Scientist: A cysteine, next to last in the chain, marks one edge of the site on this putative bacterial endonuclease. The target sequence is: MVYVYMVRCKNNALYTGWTTDLERRIIEHNNGTGSKYTRANRPVELVYFEEIDDKFAATKREYAIKQLNKAEKELLVSSFKLQTSCE

The starting minibinder, our first incumbent, has 81 residues: NNARAIRRSGLLMLNYPLAKIIRKGGSEARIRSLIRVYRRASKEAQREFIAEVERKLRRYSGARARVLRRILREARRILAQ

The two are predicted to dock like this:
């Protein structure tokens, strides 16, 4: 199982990545060993993820998300939040 | 702070599959996936998740309640270890 995800950074930016271990990656970002950008903008909080079957598909999806503008990324985040709310 | 962000991130990783089980049913694969995430969560996130399942259980009956009770039983057992 591979994940494509977005974290909300302290400066309110969205950072997109992929990983095979989502929990470990969030800890790495917040411990300052994730990336230069997220280290400088801690804390970071998970706000979006997708489960993807293989690494190749995950890298393509990550690239696709990175091409979205801020408003389009924010729509993904808000739709995901609604899906996480059970009714 | 960093610890709060990690905890809230962990809760999202639990609440998303829980919502899917409620909407789509609790297949063995979905329940196993959820429990795998739960085992790795912090004790604080585990306690918060248990409270969330307890809240959900008050709202649902039938098959959904049976699945939630199963998840709750497993989550409590693991936390007590």
């Amino acid at each position: 199982m591979v994940y494509v995800y977005m974290v909300r950074c302290k400066n309110n930016a969205l950072y997109t990545g992929w990983t095979t271990d989502l929990e470990r990656r969030i800890i790495e970002h917040n411990n300052g060993t994730g990336s230069k950008y997220t280290r400088a903008n801690r804390p970071v909080e998970l706000v979006y993820f997708e489960e993807i079957d293989d690494k190749f598909a995950a890298t393509k999806r990550e690239y696709a998300i990175k091409q979205l503008n801020k408003a389009e990324k924010e729509l993904l985040v808000s739709s995901f939040k609604l899906q996480t709310s059970c009714e | 702070n960093n610890a709060r962000a990690i905890r809230r991130s962990g809760l999202l990783m639990l609440n998303y599959p829980l919502a899917k089980i409620i909407r789509k049913g609790g297949s063995e694969a979905r329940i196993r996936s959820l429990i795998r995430v739960y085992r790795r969560a912090s004790k604080e996130a585990q306690r918060e998740f248990i409270a969330e399942v307890e809240r959900k259980l008050r709202r649902y009956s039938g098959a959904r309640a049976r699945v939630l009770r199963r998840i709750l039983r497993e989550a409590r057992r693991i936390l007590a270890q």

Colleague: The structures are modeled, so every effect on binding is a prediction rather than a measurement. Each step mutates the incumbent, the best binder so far.

Scientist: Is A5V+L12V a gain or a loss for binding, in your view?

Colleague: A large predicted loss. Binder A5 rests against target E45, while L12 nestles among target L46, V47, F80 and T84. The variant has no reliable placement. Valine may be too short for that mostly hydrophobic patch, though the mutations are not separated.

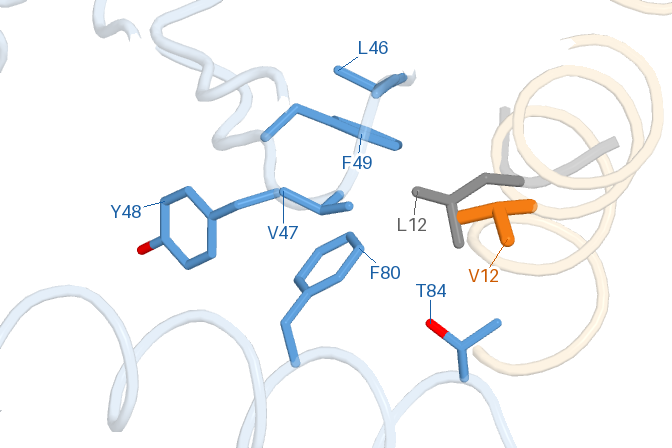
L12V overlaid on the earlier pose, with the old side chain gray, the new one orange, and target residues including L46, V47 and F80 blue. Here and below, any dashes link polar atoms that lie close in one sampled model; only those that persist from model to model count as bonds in the text.

Scientist: Does I6Y+Y16F make this a weaker binder?

Colleague: Yes, much weaker in the prediction. Binder I6 touches target I27 and N30; tyrosine keeps only I27, and binder N2 loses its hydrogen bond to the N30 backbone. F16 retains target F49 and F80 and adds T84, so I suspect the bulk at position 6.

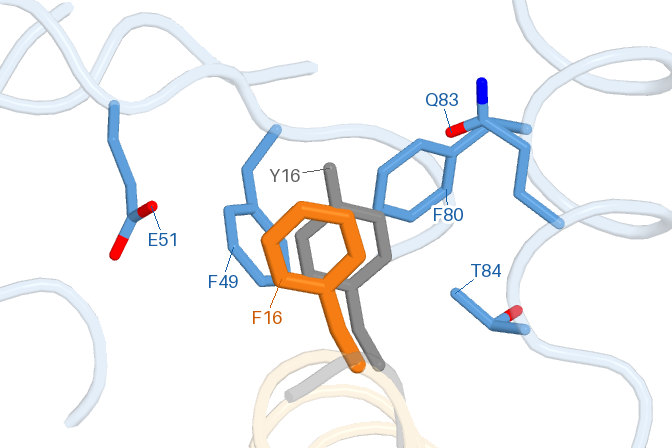
Y16F beside target F49, F80 and T84.

Scientist: If we swap in A5I+N15Y, does the binder hold on any differently?

Colleague: Yes, it is predicted to lose much of its hold. I5 reaches target P43 as well as E45, and position 15 still just grazes target T84. Binder S9 loses target I26, and binder K20 its salt bridge to target E51, perhaps because the larger side chains shift the first helix.

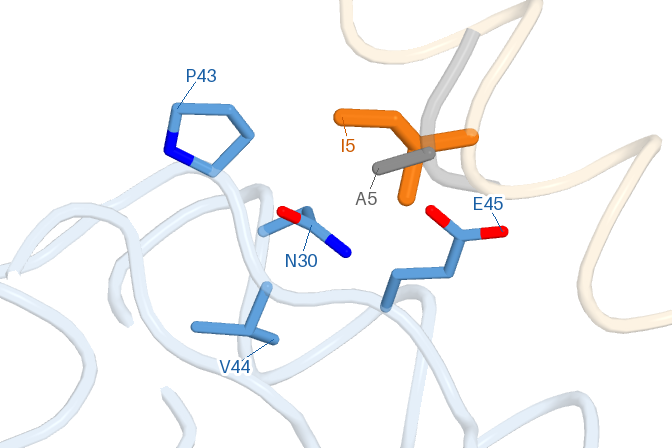
A5I beside target N30, P43, V44 and E45.

Scientist: Might N15R+Y16K be expected to bind more poorly?

Colleague: Yes, far poorer binding is expected, and no convincing docking emerges. Binder N15 is peripheral, but Y16 lies against target F49 and F80. Trading its ring for a charged chain plausibly suits those aromatic neighbors badly.

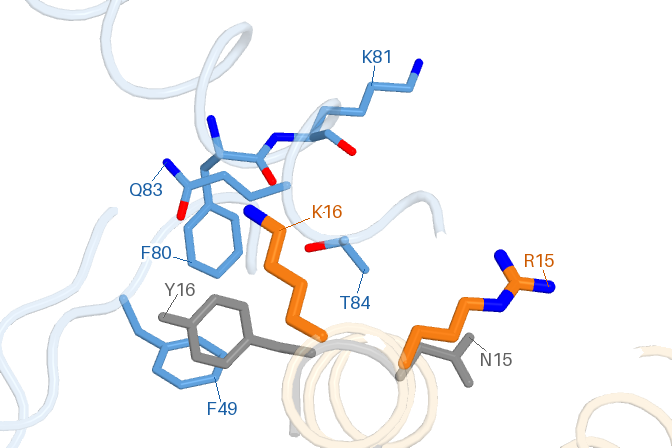
N15R+Y16K overlaid on the earlier pose, near target F49, F80 and T84.

Scientist: How does M13V+Y16M change affinity?

Colleague: It lowers predicted affinity sharply. Binder M13 spans target L22, E23 and L46, whereas valine reaches only L22. M16 keeps both target phenylalanines and adds Q83 and T84, but binder K20 loses its salt bridge. Lost reach at 13 and a lost ring at 16 could both matter.

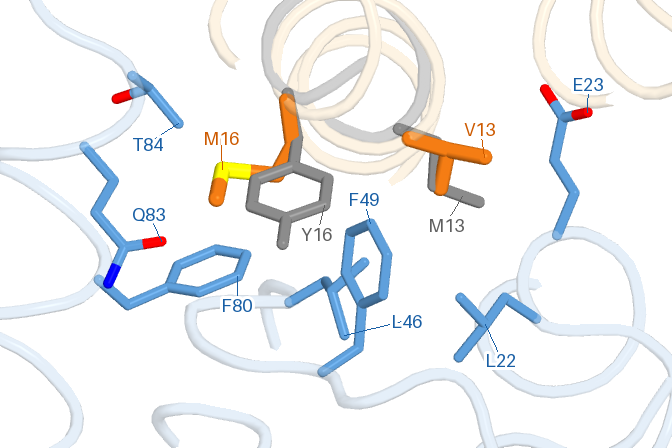
M13V+Y16M with target L22, E23, L46, F49 and F80.

Scientist: Would N1V+R8H likely compromise the binder's hold?

Colleague: Yes, the modeled hold weakens. Position 1 gives up only a faint touch on target P43. H8 stays against target E45 but lacks arginine's salt bridge, probably because histidine is shorter and mostly neutral. Binder K20's bridge disappears too.

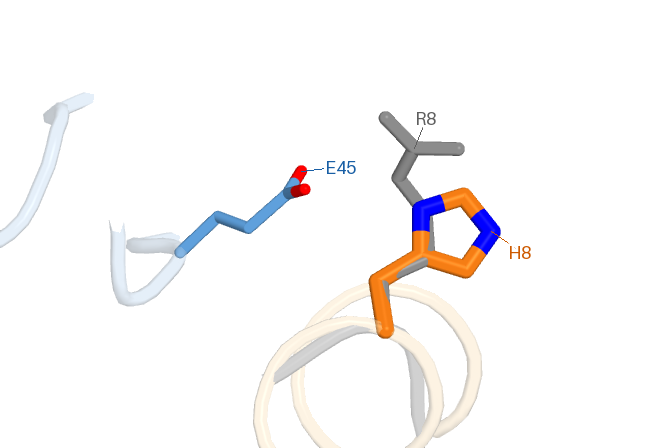
R8H beside target E45.

Scientist: Would you call L12T+Y16S a gain or a loss?

Colleague: A heavy loss, as computed, with no dependable bound arrangement. Binder L12 and Y16 together cover target L46, V47, F49 and F80, and small polar replacements would presumably bury much less of that greasy surface.

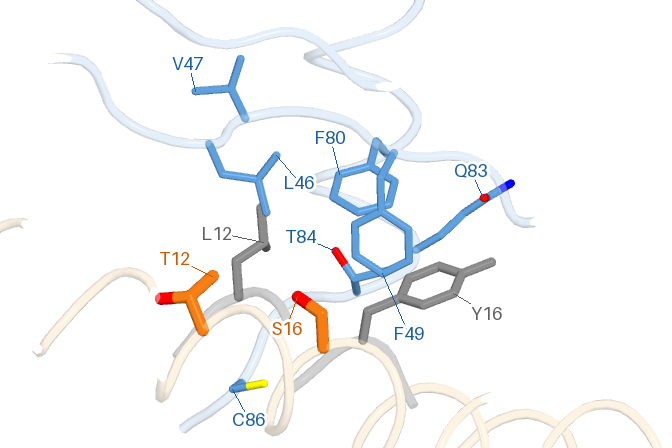
L12T+Y16S with target L46, V47, F49 and F80.

Scientist: Does L12A+L18I weaken binding?

Colleague: Yes, predicted binding is far weaker, and the binder's position becomes uncertain. Its L18 has no lasting target contact, so suspicion falls on alanine's inability to fill the space L12 leaves, although position 18 could affect the fold.

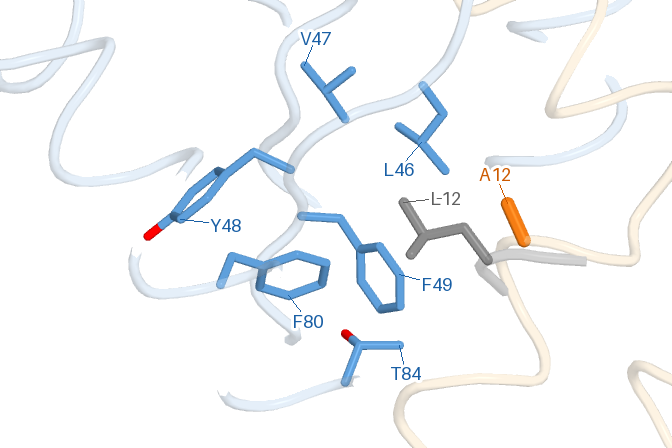
L12A overlaid on the earlier pose, near target L46, V47, F80 and T84.

Scientist: With R8M+R23H swapped in, is the hold any different?

Colleague: Yes, it is expected to loosen greatly. Binder R8 pairs with target E45, and R23 hydrogen-bonds to the backbone of target Q83. Methionine lacks the charge and histidine the reach, but without a trustworthy complex that explanation is an inference.

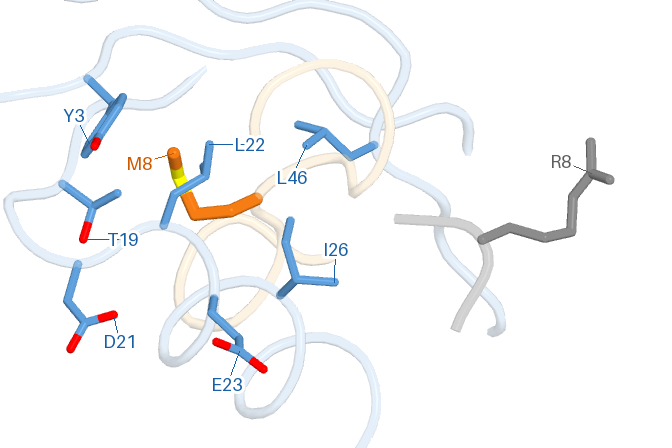
R8M overlaid on the earlier pose, with target residues including L22, E23, I26 and L46.

Scientist: Should we expect S9L+R23T to bind more poorly?

Colleague: Yes, far more poorly by prediction, with no settled placement. Binder S9 tucks against target I26 and L46 and hydrogen-bonds to the L46 backbone. Leucine's side chain cannot make that bond and may not fit; threonine may also forfeit R23's bond.

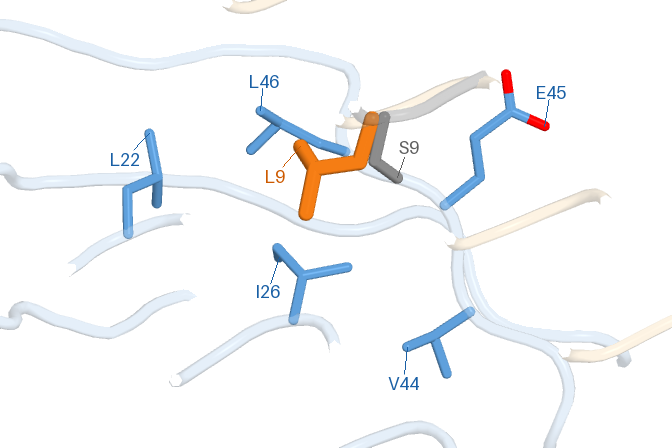
S9L overlaid on the earlier pose, near target I26, E45 and L46.

Scientist: What does R8H+V37Y do to affinity?

Colleague: Computed affinity falls steeply. H8 hydrogen-bonds to target E45 in place of the salt bridge. On the binder's second helix, V37 skims target E23, while Y37 meets and hydrogen-bonds to target Y3. The missing charge may contribute, but these contacts don't explain so large a drop.

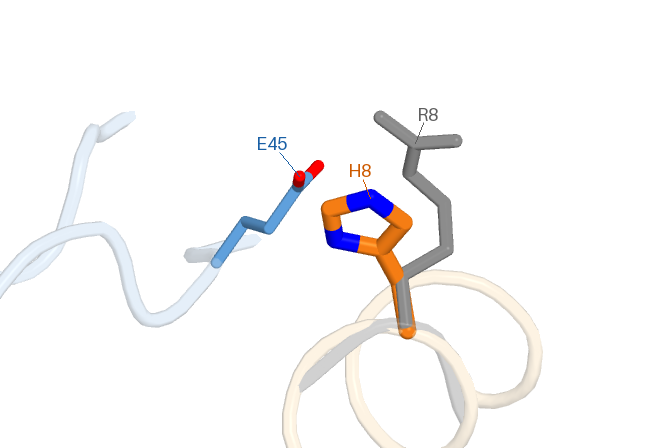
R8H next to target E45.

Scientist: Is Y60R+A75L a gain or a loss, as you see it?

Colleague: A predicted gain, and it becomes the incumbent. Binder loop residue Y60 only brushes target C86 and E87; R60 hydrogen-bonds to the E87 backbone. Binder K56 gains a bond to the C86 backbone, while binder R59 loses its bridge to E87. Arginine may suit this acidic chain end. Position 75 has no steady contact either way, but could contribute through the fold.

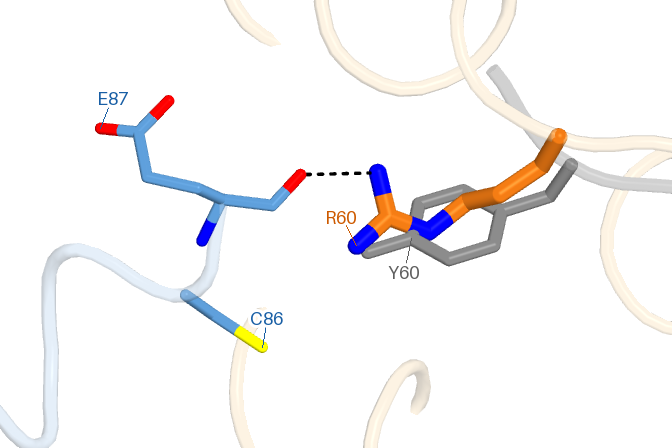
Y60R beside target C86 and E87.

Scientist: Does G10F+P17R make that incumbent a weaker binder?

Colleague: No, a stronger one by prediction, so both mutations carry forward too. Neither original residue steadily engages the target. Now F10 lies across target E23 and I27, and R17 hydrogen-bonds to target Y3 and forms a salt bridge with E51. Binder M13 adds target F49, and binder R36 and V37 engage E23, though contacts from binder A19 to target C86 and binder K56 to target S85 go. Added burial and charge pairing may both help.

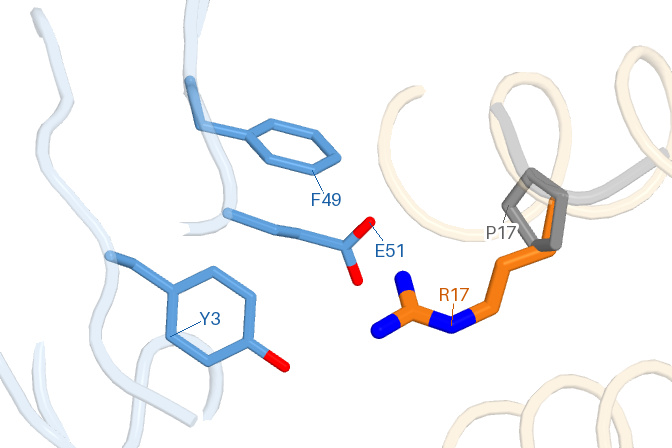
P17R with target Y3, F49 and E51.

Scientist: If we put in M13N+R17I, does the hold change?

Colleague: Yes, the modeled hold loosens. N13 hydrogen-bonds to target E23 and keeps F49 but abandons L22 and L46. I17 loses the links to target Y3 and E51, and binder R36 loses its bridge to E23. Each swap seems to remove chemistry that matches its neighbors.

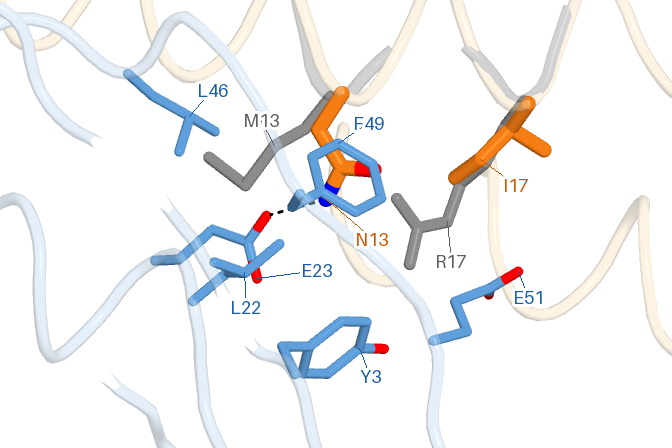
M13N+R17I with target Y3, L22, E23, L46 and E51.

Scientist: Might F10L+R40K bind more poorly?

Colleague: Yes, poorer binding is expected. K40 preserves arginine's salt bridges to target D21 and E23, but L10 loses the ring's contacts with target E23 and I27. Binder M13, I22 and R36 also shed contacts. The missing ring looks the likelier cause.

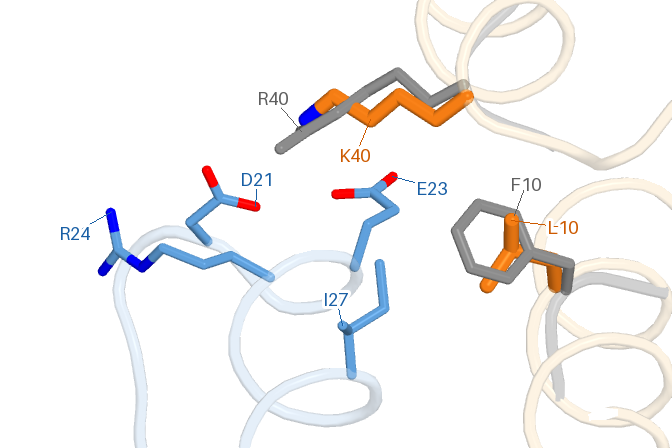
F10L+R40K with target D21, E23, R24 and I27.

Scientist: How is affinity affected by M13W+R60N?

Colleague: It is predicted to drop a long way. W13 gains target Y3 but loses L46, and N60 gives up the bond to target E87. Binder Y16 also parts from target E51, and binder I22 from target C86. Tryptophan may wedge the helix aside while the shorter loop residue releases the target's tail.

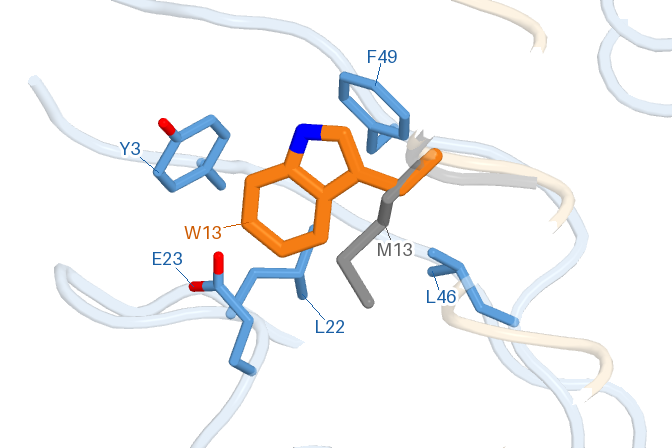
M13W among target Y3, L22, E23, L46 and F49.

Scientist: Is K20Y+R23T likely to compromise the hold?

Colleague: Unlikely; the computed hold is about the same, and the incumbent stays. Y20 loses the salt bridge to target E51, and T23 trades the bond to target Q83 for a glancing touch on C86. Both links seem dispensable here, which points toward S9L in the earlier S9L+R23T loss, albeit on a different incumbent.

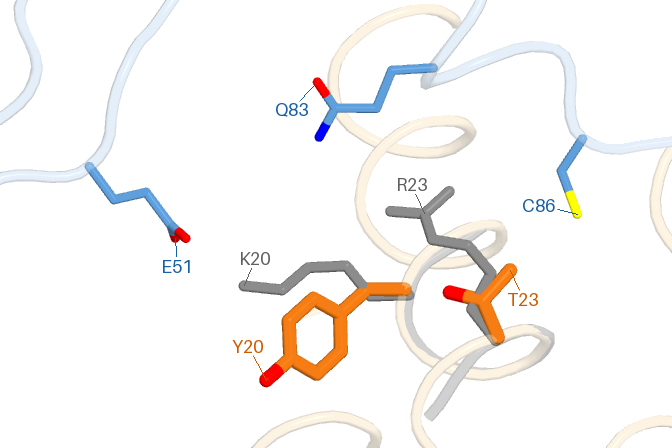
K20Y+R23T with target E51, Q83 and C86.

Scientist: Do you read A5V+Y16W as a gain or a loss?

Colleague: Neither; a predicted wash, so the incumbent stands. V5 settles against target P43, V44 and E45, which alanine merely skims, while binder I6 loses target I27. W16 covers target F49, E51, F80 and T84 as tyrosine does, without the hydrogen bond to E51. Another ring appears acceptable, and L12V now looks the likelier culprit in the first step.

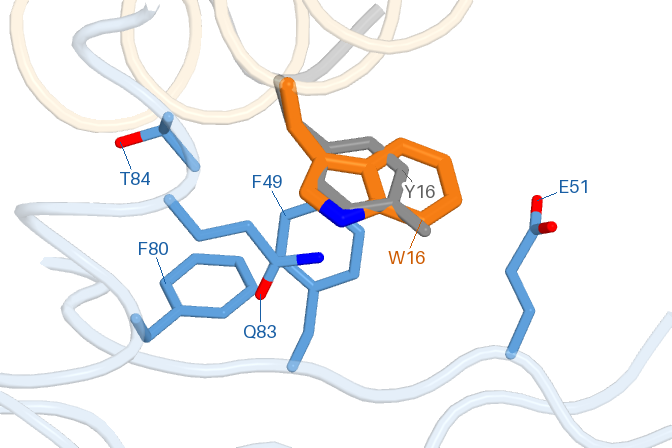
Y16W against target F49, E51, F80 and T84.

Scientist: Does Y16K+V37E give a weaker binder?

Colleague: Yes, weaker as modeled. K16 still lies along target F49, F80 and T84, but hydrogen-bonds to Q83 instead of E51. E37 brings a negative charge to valine's spot beside target E23, probably repelling it. Binder K20 and R36 lose their salt bridges, and R17 its bond to target Y3. Either mutation could be responsible.

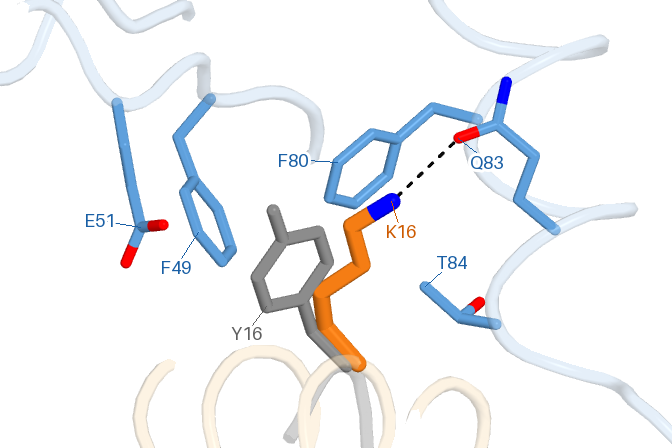
Y16K with target F49, E51, F80, Q83 and T84.

Scientist: Which design is best overall?

Colleague: The one carrying G10F+P17R+Y60R+A75L, predicted to bind far better than the start, with a confidently modeled interface: NNARAIRRSFLLMLNYRLAKIIRKGGSEARIRSLIRVYRRASKEAQREFIAEVERKLRRRSGARARVLRRILRELRRILAQ

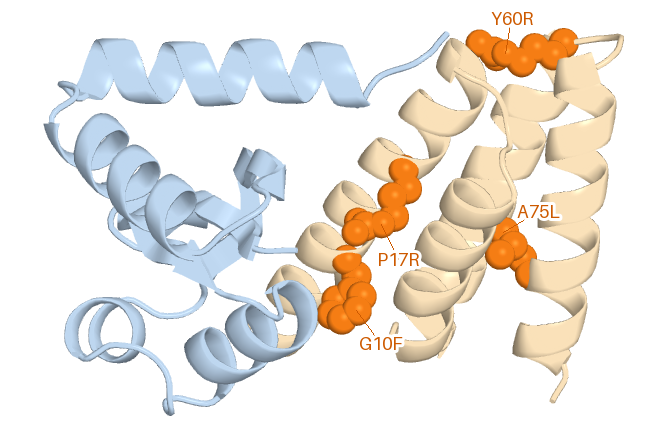
The final complex, with the target pale blue, the binder pale orange and the side chains of G10F+P17R+Y60R+A75L as orange spheres.

Scientist: What does this target want from a binder?

Colleague: The predictions favor a first helix with a well-fitted hydrophobic face: L12 against target L46, V47 and F80, flexible M13 reaching target L22 and L46, and rings at 10 and 16 against target I27 and the F49 and F80 pair respectively. Small polar S9 and N2 bond to the target's backbone.

Around that face they favor positive side chains: R8 for target E45, R17 for target E51, R36 and R40 for target E23, and K56 and R60 for the target's tail. Binder positions 20 and 23 seem more forgiving.

They disfavor shrinking L12 or F10, shortening or enlarging M13, adding bulk at 6 or 9, removing the ring at 16 or the charge at 8, and placing an acid beside target E23. Because the mutations all come in pairs, each preference remains an inference.